# Design review: a minibinder for a GntR family transcriptional regulator

The target is a GntR family transcriptional regulator from Mycobacteriaceae.

Target sequence: MNFTKLLRIDAQPDGPLFEQVRIQLIDAVRQGVLPAGTRLPTVRELAGQLGLAANTVARAYRELEAAGVVETRGRFGTFVASSDPAEAAMTAAASAFVAATRAVGLDKADALRYLDAAFGNAGTSGAQPNSSMVSDGRASASDRSR

Starting binder: PESVLDYYDLIFVDENGEEASLGPDVYLRNIETGELIEVKGYWDMSDEEWRRYQKEMIEEAKQ

Predicted complex (target, then binder):
Amino acid sequence: MNFTKLLRIDAQPDGPLFEQVRIQLIDAVRQGVLPAGTRLPTVRELAGQLGLAANTVARAYRELEAAGVVETRGRFGTFVASSDPAEAAMTAAASAFVAATRAVGLDKADALRYLDAAFGNAGTSGAQPNSSMVSDGRASASDRSR
Amino acid sequence: PESVLDYYDLIFVDENGEEASLGPDVYLRNIETGELIEVKGYWDMSDEEWRRYQKEMIEEAKQ
């Protein structure tokens, strides 16, 4: 695919050049111009096509990968991810939160209370320092009373 | 020649130590000698730092 027709890089950018590349690739993916599973050019190839420095393209690709928009398959290349990038990012964040919850001995109901508090629903006036997380005399990690 | 890529290949290495199309570790490999030079702090370089680094590496390759 000829990316010079897909991307329009402004010589006088409103922001960094790598952001132009990143945003326009995201738009192409969202519009279906670059379907899931599409192999992207290498950093060297795309930089050559667009007349950009290699580090500009590499940074754009790294940020796209961090956002779940693309994925690297070793030497085989960098590909448009097969899943919704926002959903992939949120799934990873949720998994990390679940792992942290279990590591301190809490369950799903506890995790949901913390999420509610973080959004401000339960925590705007009702968050107590010594809520029920210290309920049973087992070695609670908090300052809890006995 | 204004590009460091006229003298070096840009190499990415993944967290498993394998060469990949993208990866956290970045090297320049001299096209003539095969020497690998780590680009420390590649992802944190400013545009000015990168431009200066490229000029230095191009000059080094010409020696």

All structures and binding effects here are computed predictions, not measurements.

## Binder loops facing the target's arginines

The first mutant combines L5F and W43Y, both in binder loops. According to the structural model, the pair greatly increases binding. F5 gives up leucine's backbone hydrogen bond to target R44, but stays against that residue and also reaches target A54. Y43 covers target A58, R59 and R62 as tryptophan does, adding a backbone hydrogen bond to R59. Elsewhere, binder L10, P24 and Y42 gain contacts with target R44, R62 and N55, respectively. Neither mutation can take sole credit, and both carry forward.

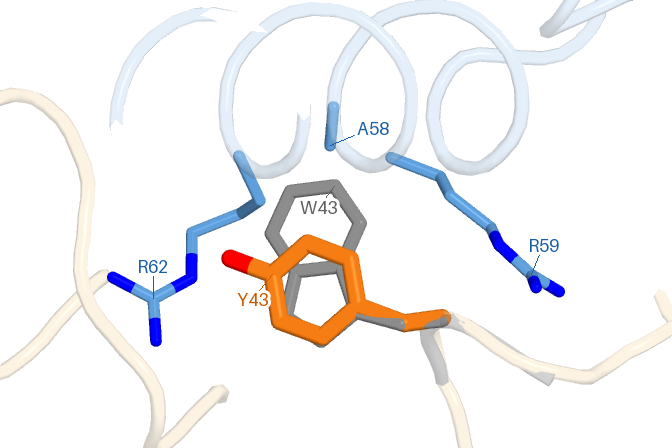
W43Y beside target A58, R59 and R62, with the old binder laid onto the new pose, the old side chain gray, the new one orange and target residues blue. These views use one predicted model apiece and draw its polar contacts as dashes; the discussion ignores those that don't recur across predictions.

Per the model, L22Q with P24D probably lowers affinity sharply. In the best design so far, loop residue L22 rests against target Y61 and R62, and P24 against R62. The mutant has no reliable modeled placement. Losing nonpolar contact may be the cause, despite aspartate's potential attraction to arginine.

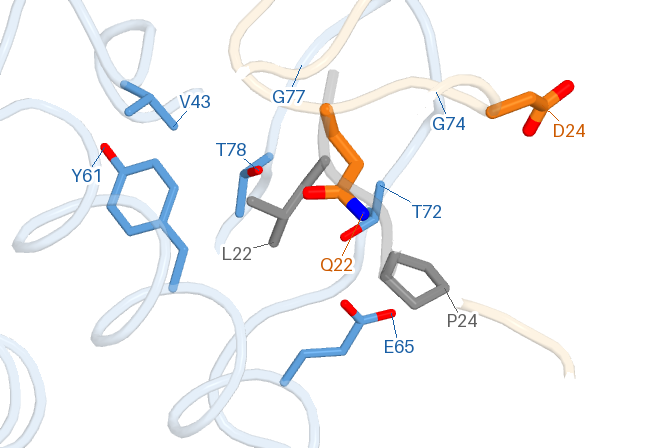
L22Q and P24D, with target residues including Y61, E65 and T72.

In this binder, E19S with D47Q is predicted to reduce binding greatly. Binder loop residue E19 forms a salt bridge with target R75, and D47, in the binder's helix, hydrogen-bonds to target T56. The mutant removes both negative charges, but its position is too uncertain to show which loss matters.

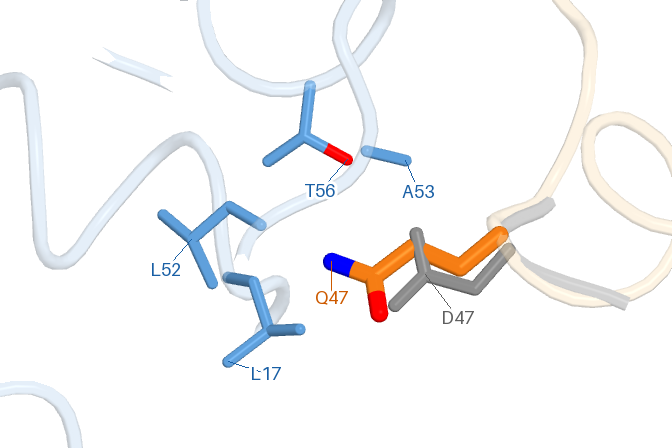
D47Q laid onto the earlier design's pose, near target L17, L52, A53 and T56.

Compared with the best design so far, the P24S mutant ranks far lower for predicted binding. Proline lies against target R62, whereas serine only grazes it. Binder D44 also loses its salt bridge to target R59, although binder Y42 gains a hydrogen bond to the backbone of target A54. Proline probably supplies both a nonpolar surface and a restraint on the loop.

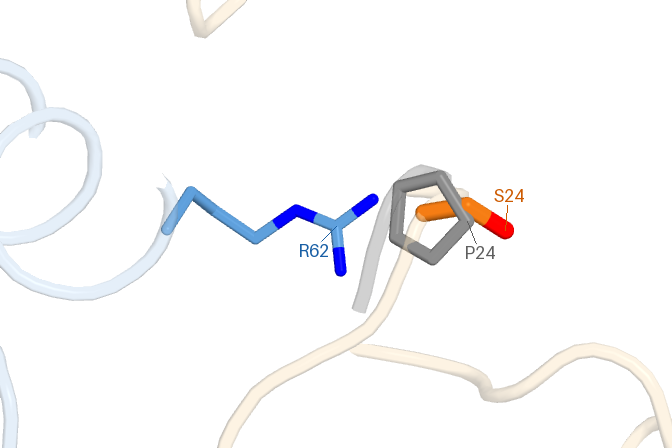
P24S beside target R62.

According to the structural model, G23E with P24Y strongly decreases binding. Binder G23 ordinarily just brushes target R62, next to the firmer contact from P24. No dependable complex emerges for the mutant. Replacing adjacent glycine and proline residues could reshape the loop, since both have unusual backbone preferences.

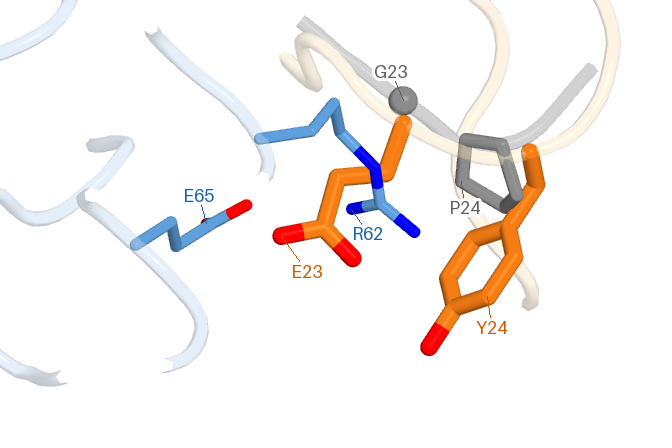
G23E and P24Y laid onto the earlier design's pose, with target R62 and E65.

## The target helix around N55 and its neighbors

Per the model, Y42R probably lowers affinity by a wide margin. The binder's loop tyrosine sits against target N55 and A58 and hydrogen-bonds with N55, while arginine makes only glancing contact with N55. Gains elsewhere, including a salt bridge from binder D9 to target R44, do not compensate, and binder D44 loses its bridge to target R59. This patch appears to prefer a flat ring to a flexible, charged chain.

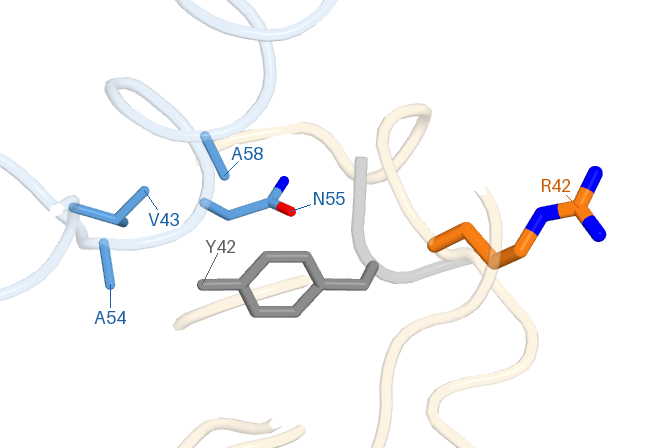
Y42R with target V43, A54, N55 and A58.

In this binder, F5L with E19D is expected to reduce binding greatly. Leucine keeps contact with target R44 but loses A54, and binder L10 also leaves R44. At position 19, the shorter aspartate only skims target G74 and R75, losing the salt bridge despite keeping its charge. Reduced reach at either position could explain the result.

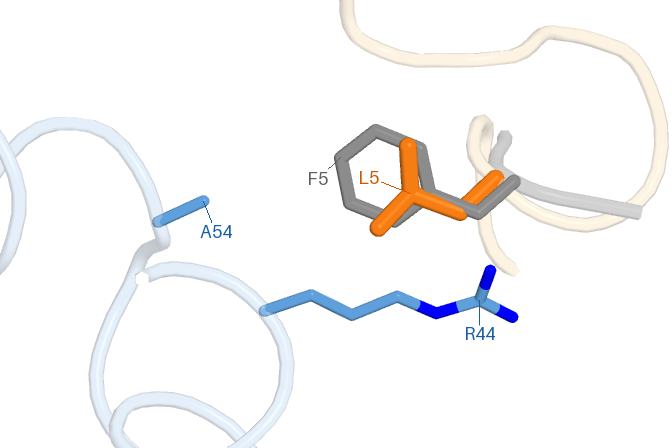
F5L with target R44 and A54.

Against the best design so far, the mutant with L22Y and D47I ranks far lower for predicted binding. It enlarges the residue facing target Y61 and R62 and removes the side chain that hydrogen-bonds to target T56. Crowding and the lost polar contact are both plausible causes, but the modeled placement is too uncertain to tell.

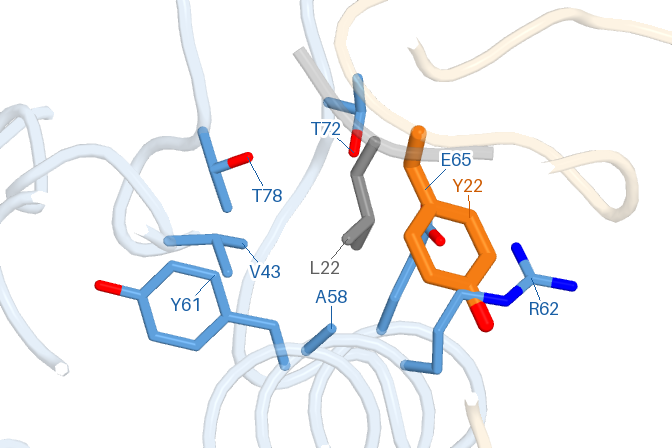
L22Y laid onto the earlier design's pose, with target residues including A58, Y61, R62 and E65.

According to the structural model, P24W markedly decreases binding. Proline's contact with target R62 disappears, and tryptophan finds no lasting partner despite its size. Binder Y42 again gains a hydrogen bond to the backbone of target A54. Together with P24S, this suggests that proline's particular shape matters more than nonpolar bulk.

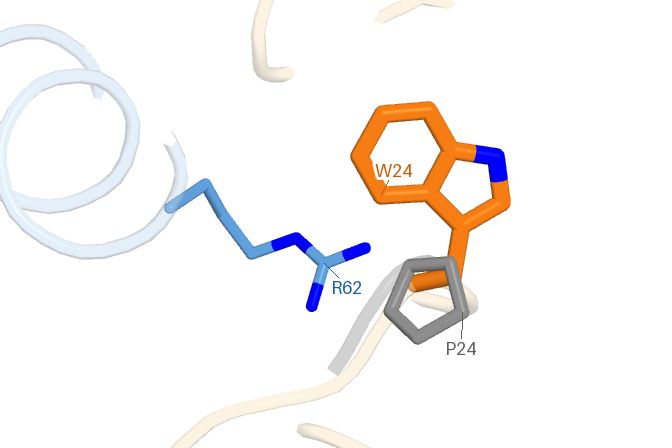
P24W beside target R62.

Per the model, Y43D probably lowers affinity. Aspartate forms a salt bridge with target R62 but gives up tyrosine's contacts with A58 and R59. Binder G23 gains a backbone hydrogen bond to R62, while binder P24 leaves R62 and D44 loses its bridge to R59. The new charge pair seems a poor exchange for a ring spanning the helix surface.

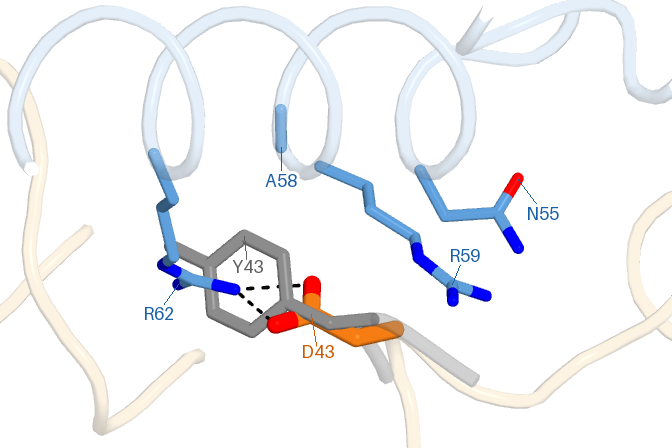
Y43D with target N55, A58, R59 and R62.

## The binder's helix and first strand

In this binder, E60R is predicted to leave binding about the same. Neither side chain at this helical position makes steady contact with the target, which probably explains why reversing the charge matters so little. The mutation is not carried forward.

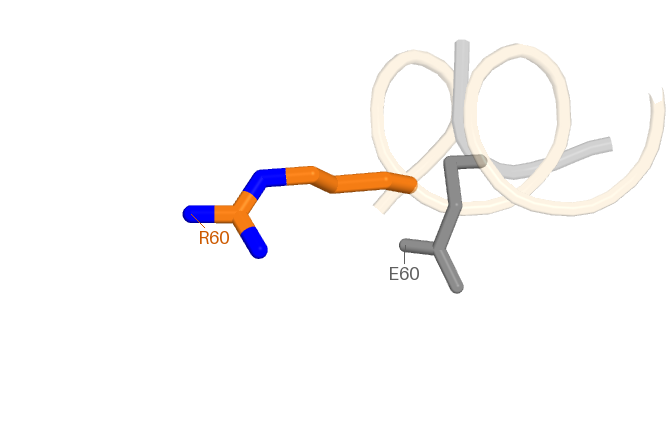
E60R, with no target residue close enough to be drawn.

Set beside the best design so far, the mutant with F12M and P24Y ranks far lower for predicted binding. F12, on the binder's first strand, covers nonpolar target V43 and A58, while P24 meets target R62. The mutant cannot be placed with confidence. Since other P24 replacements are very costly alone, the effect of methionine remains unknown.

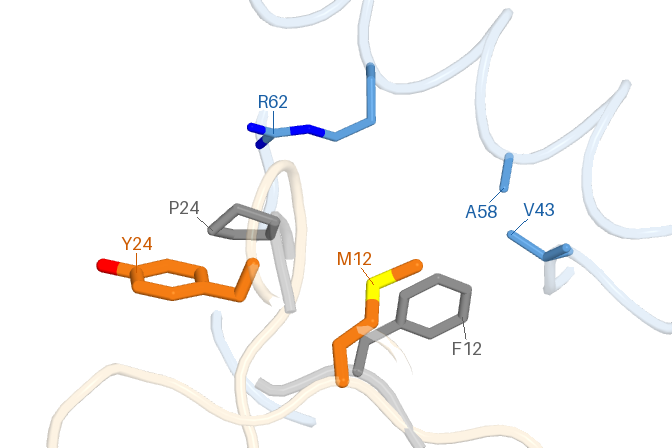
F12M and P24Y laid onto the earlier design's pose, with target V43, A58 and R62.

## Binder loop positions 42 and 43

According to the structural model, Y42F increases binding. Removing the hydroxyl sacrifices a hydrogen bond to the backbone of target N55, but the bond from the binder's own backbone to N55 remains. The ring still covers target N55 and A58 and now also meets A54. Binder S21 gains a hydrogen bond to the backbone of target T78, while binder D44 loses its bridge to target R59. A nonpolar ring probably fits these alanines better. Y42F joins L5F and W43Y in the best design so far.

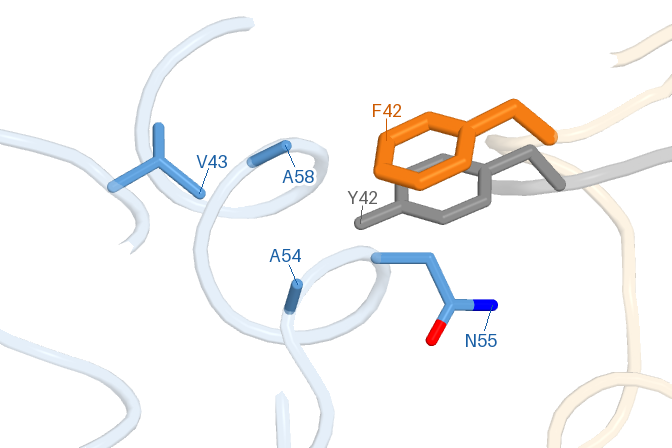
Y42F with target V43, A54, N55 and A58.

Per the model, A20D with Y43W probably lowers affinity steeply. Binder loop residue D20 keeps alanine's contact with target G74 and adds a hydrogen bond to T72, while W43 touches the same target residues as tyrosine. Binder L22 gains contacts, but S21 loses hydrogen bonds to the backbones of target G74 and T78, and binder P24 leaves target R62. Disturbance of that loop may be the cost, though neither mutation can be singled out.

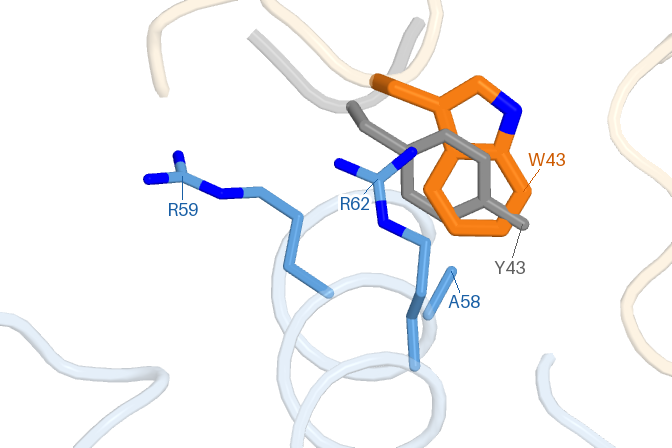
Y43W with target A58, R59 and R62.

In this binder, Y43G is expected to reduce binding. Tyrosine lies across target A58, R59 and R62, whereas glycine scarcely reaches N55 and R59. As with Y43D, losing the ring's broad contact is a likely explanation.

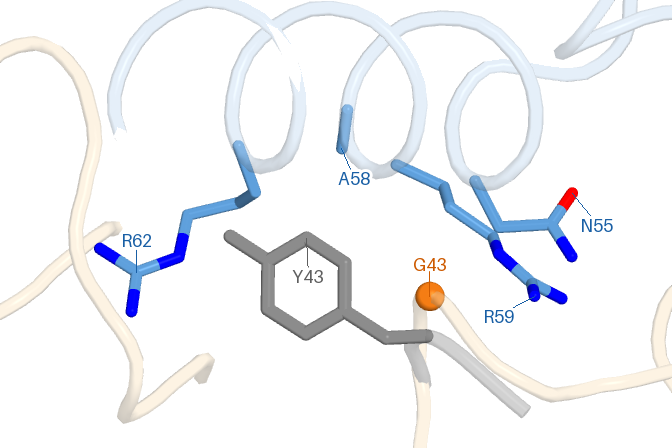
Y43G with target N55, A58, R59 and R62.

Relative to the best design so far, the mutant with F5E and F42Y ranks far lower for predicted binding. Both positions lose contact with target A54. Glutamate stays against target R44 without forming a salt bridge. Tyrosine regains its hydrogen bond to the backbone of target N55, while binder S21 loses its bond to the backbone of target T78. F42Y undoes an earlier gain, so the share due to F5E is uncertain.

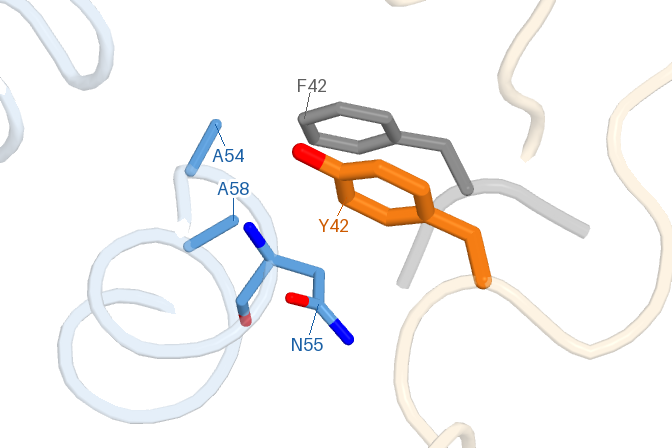
F42Y with target A54, N55 and A58.

According to the structural model, L22F with F42Y greatly decreases binding. F22 leaves target A58, keeps Y61 and R62, and spreads onto E65, V70, E71, T72 and T78. Binder S21 gains hydrogen bonds with target T72 but loses its side-chain bond to the backbone of G74. Binder Y42 trades packing against target A54 for hydrogen bonds to the target backbone. The larger F22 may displace its loop, though F42Y clouds that reading. Touching more residues does not ensure a better prediction.

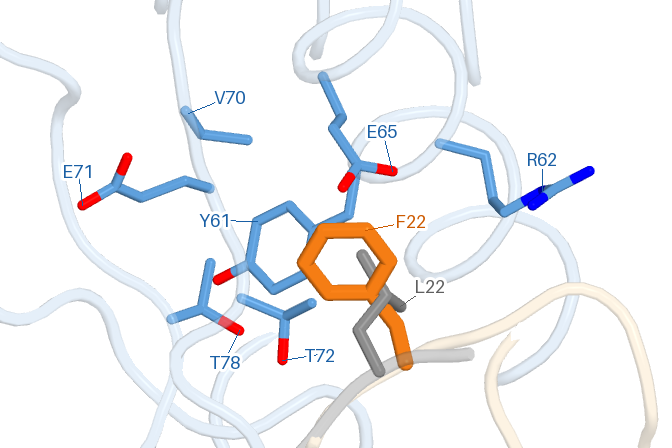
L22F with target Y61, R62, E65, V70, E71, T72 and T78.

## The whole interface

The best design overall carries L5F, Y42F and W43Y. Its predicted binding is far better than that of the start, and its interface is modeled with confidence.

Final binder: PESVFDYYDLIFVDENGEEASLGPDVYLRNIETGELIEVKGFYDMSDEEWRRYQKEMIEEAKQ

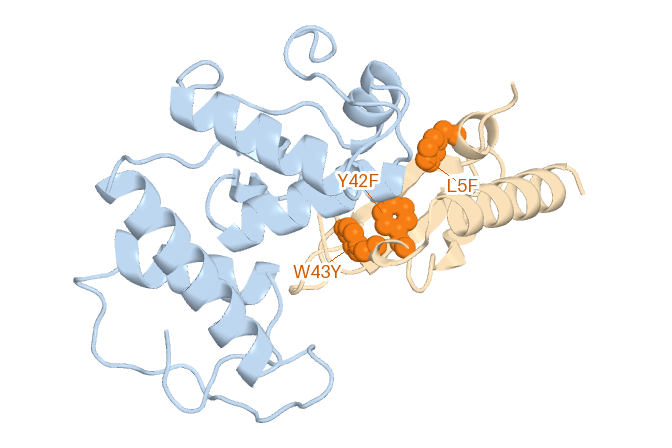
The final complex, with the target pale blue, the binder pale orange and the side chains changed by L5F, Y42F and W43Y as orange spheres.

The predictions favor rings along the target helix from A54 to R62. Single mutations give the clearest support to three binder residues: F42 against target A54, N55 and A58, Y43 across target A58, R59 and R62, and P24 against target R62.

Other binder preferences rest on paired mutations and are less certain: phenylalanine at 5 for target R44 and A54, leucine at 22 for target A58, Y61 and R62, and perhaps glutamate at 19 and aspartate at 47. Modeled contacts are the main reason to retain binder F12 over target V43 and A58, binder W50 against target A53 and N55, acidic D9 beside target R44, and the small A20 and S21 near target G74, where serine hydrogen-bonds to the target backbone.

The predictions disfavor replacing binder P24, putting arginine at 42, removing the ring at 43 and, more tentatively, making 22 polar or aromatic. Although the site is rich in arginine, no mutant with an added acidic residue ranks higher, so close-fitting nonpolar and aromatic side chains appear to matter more than extra charge.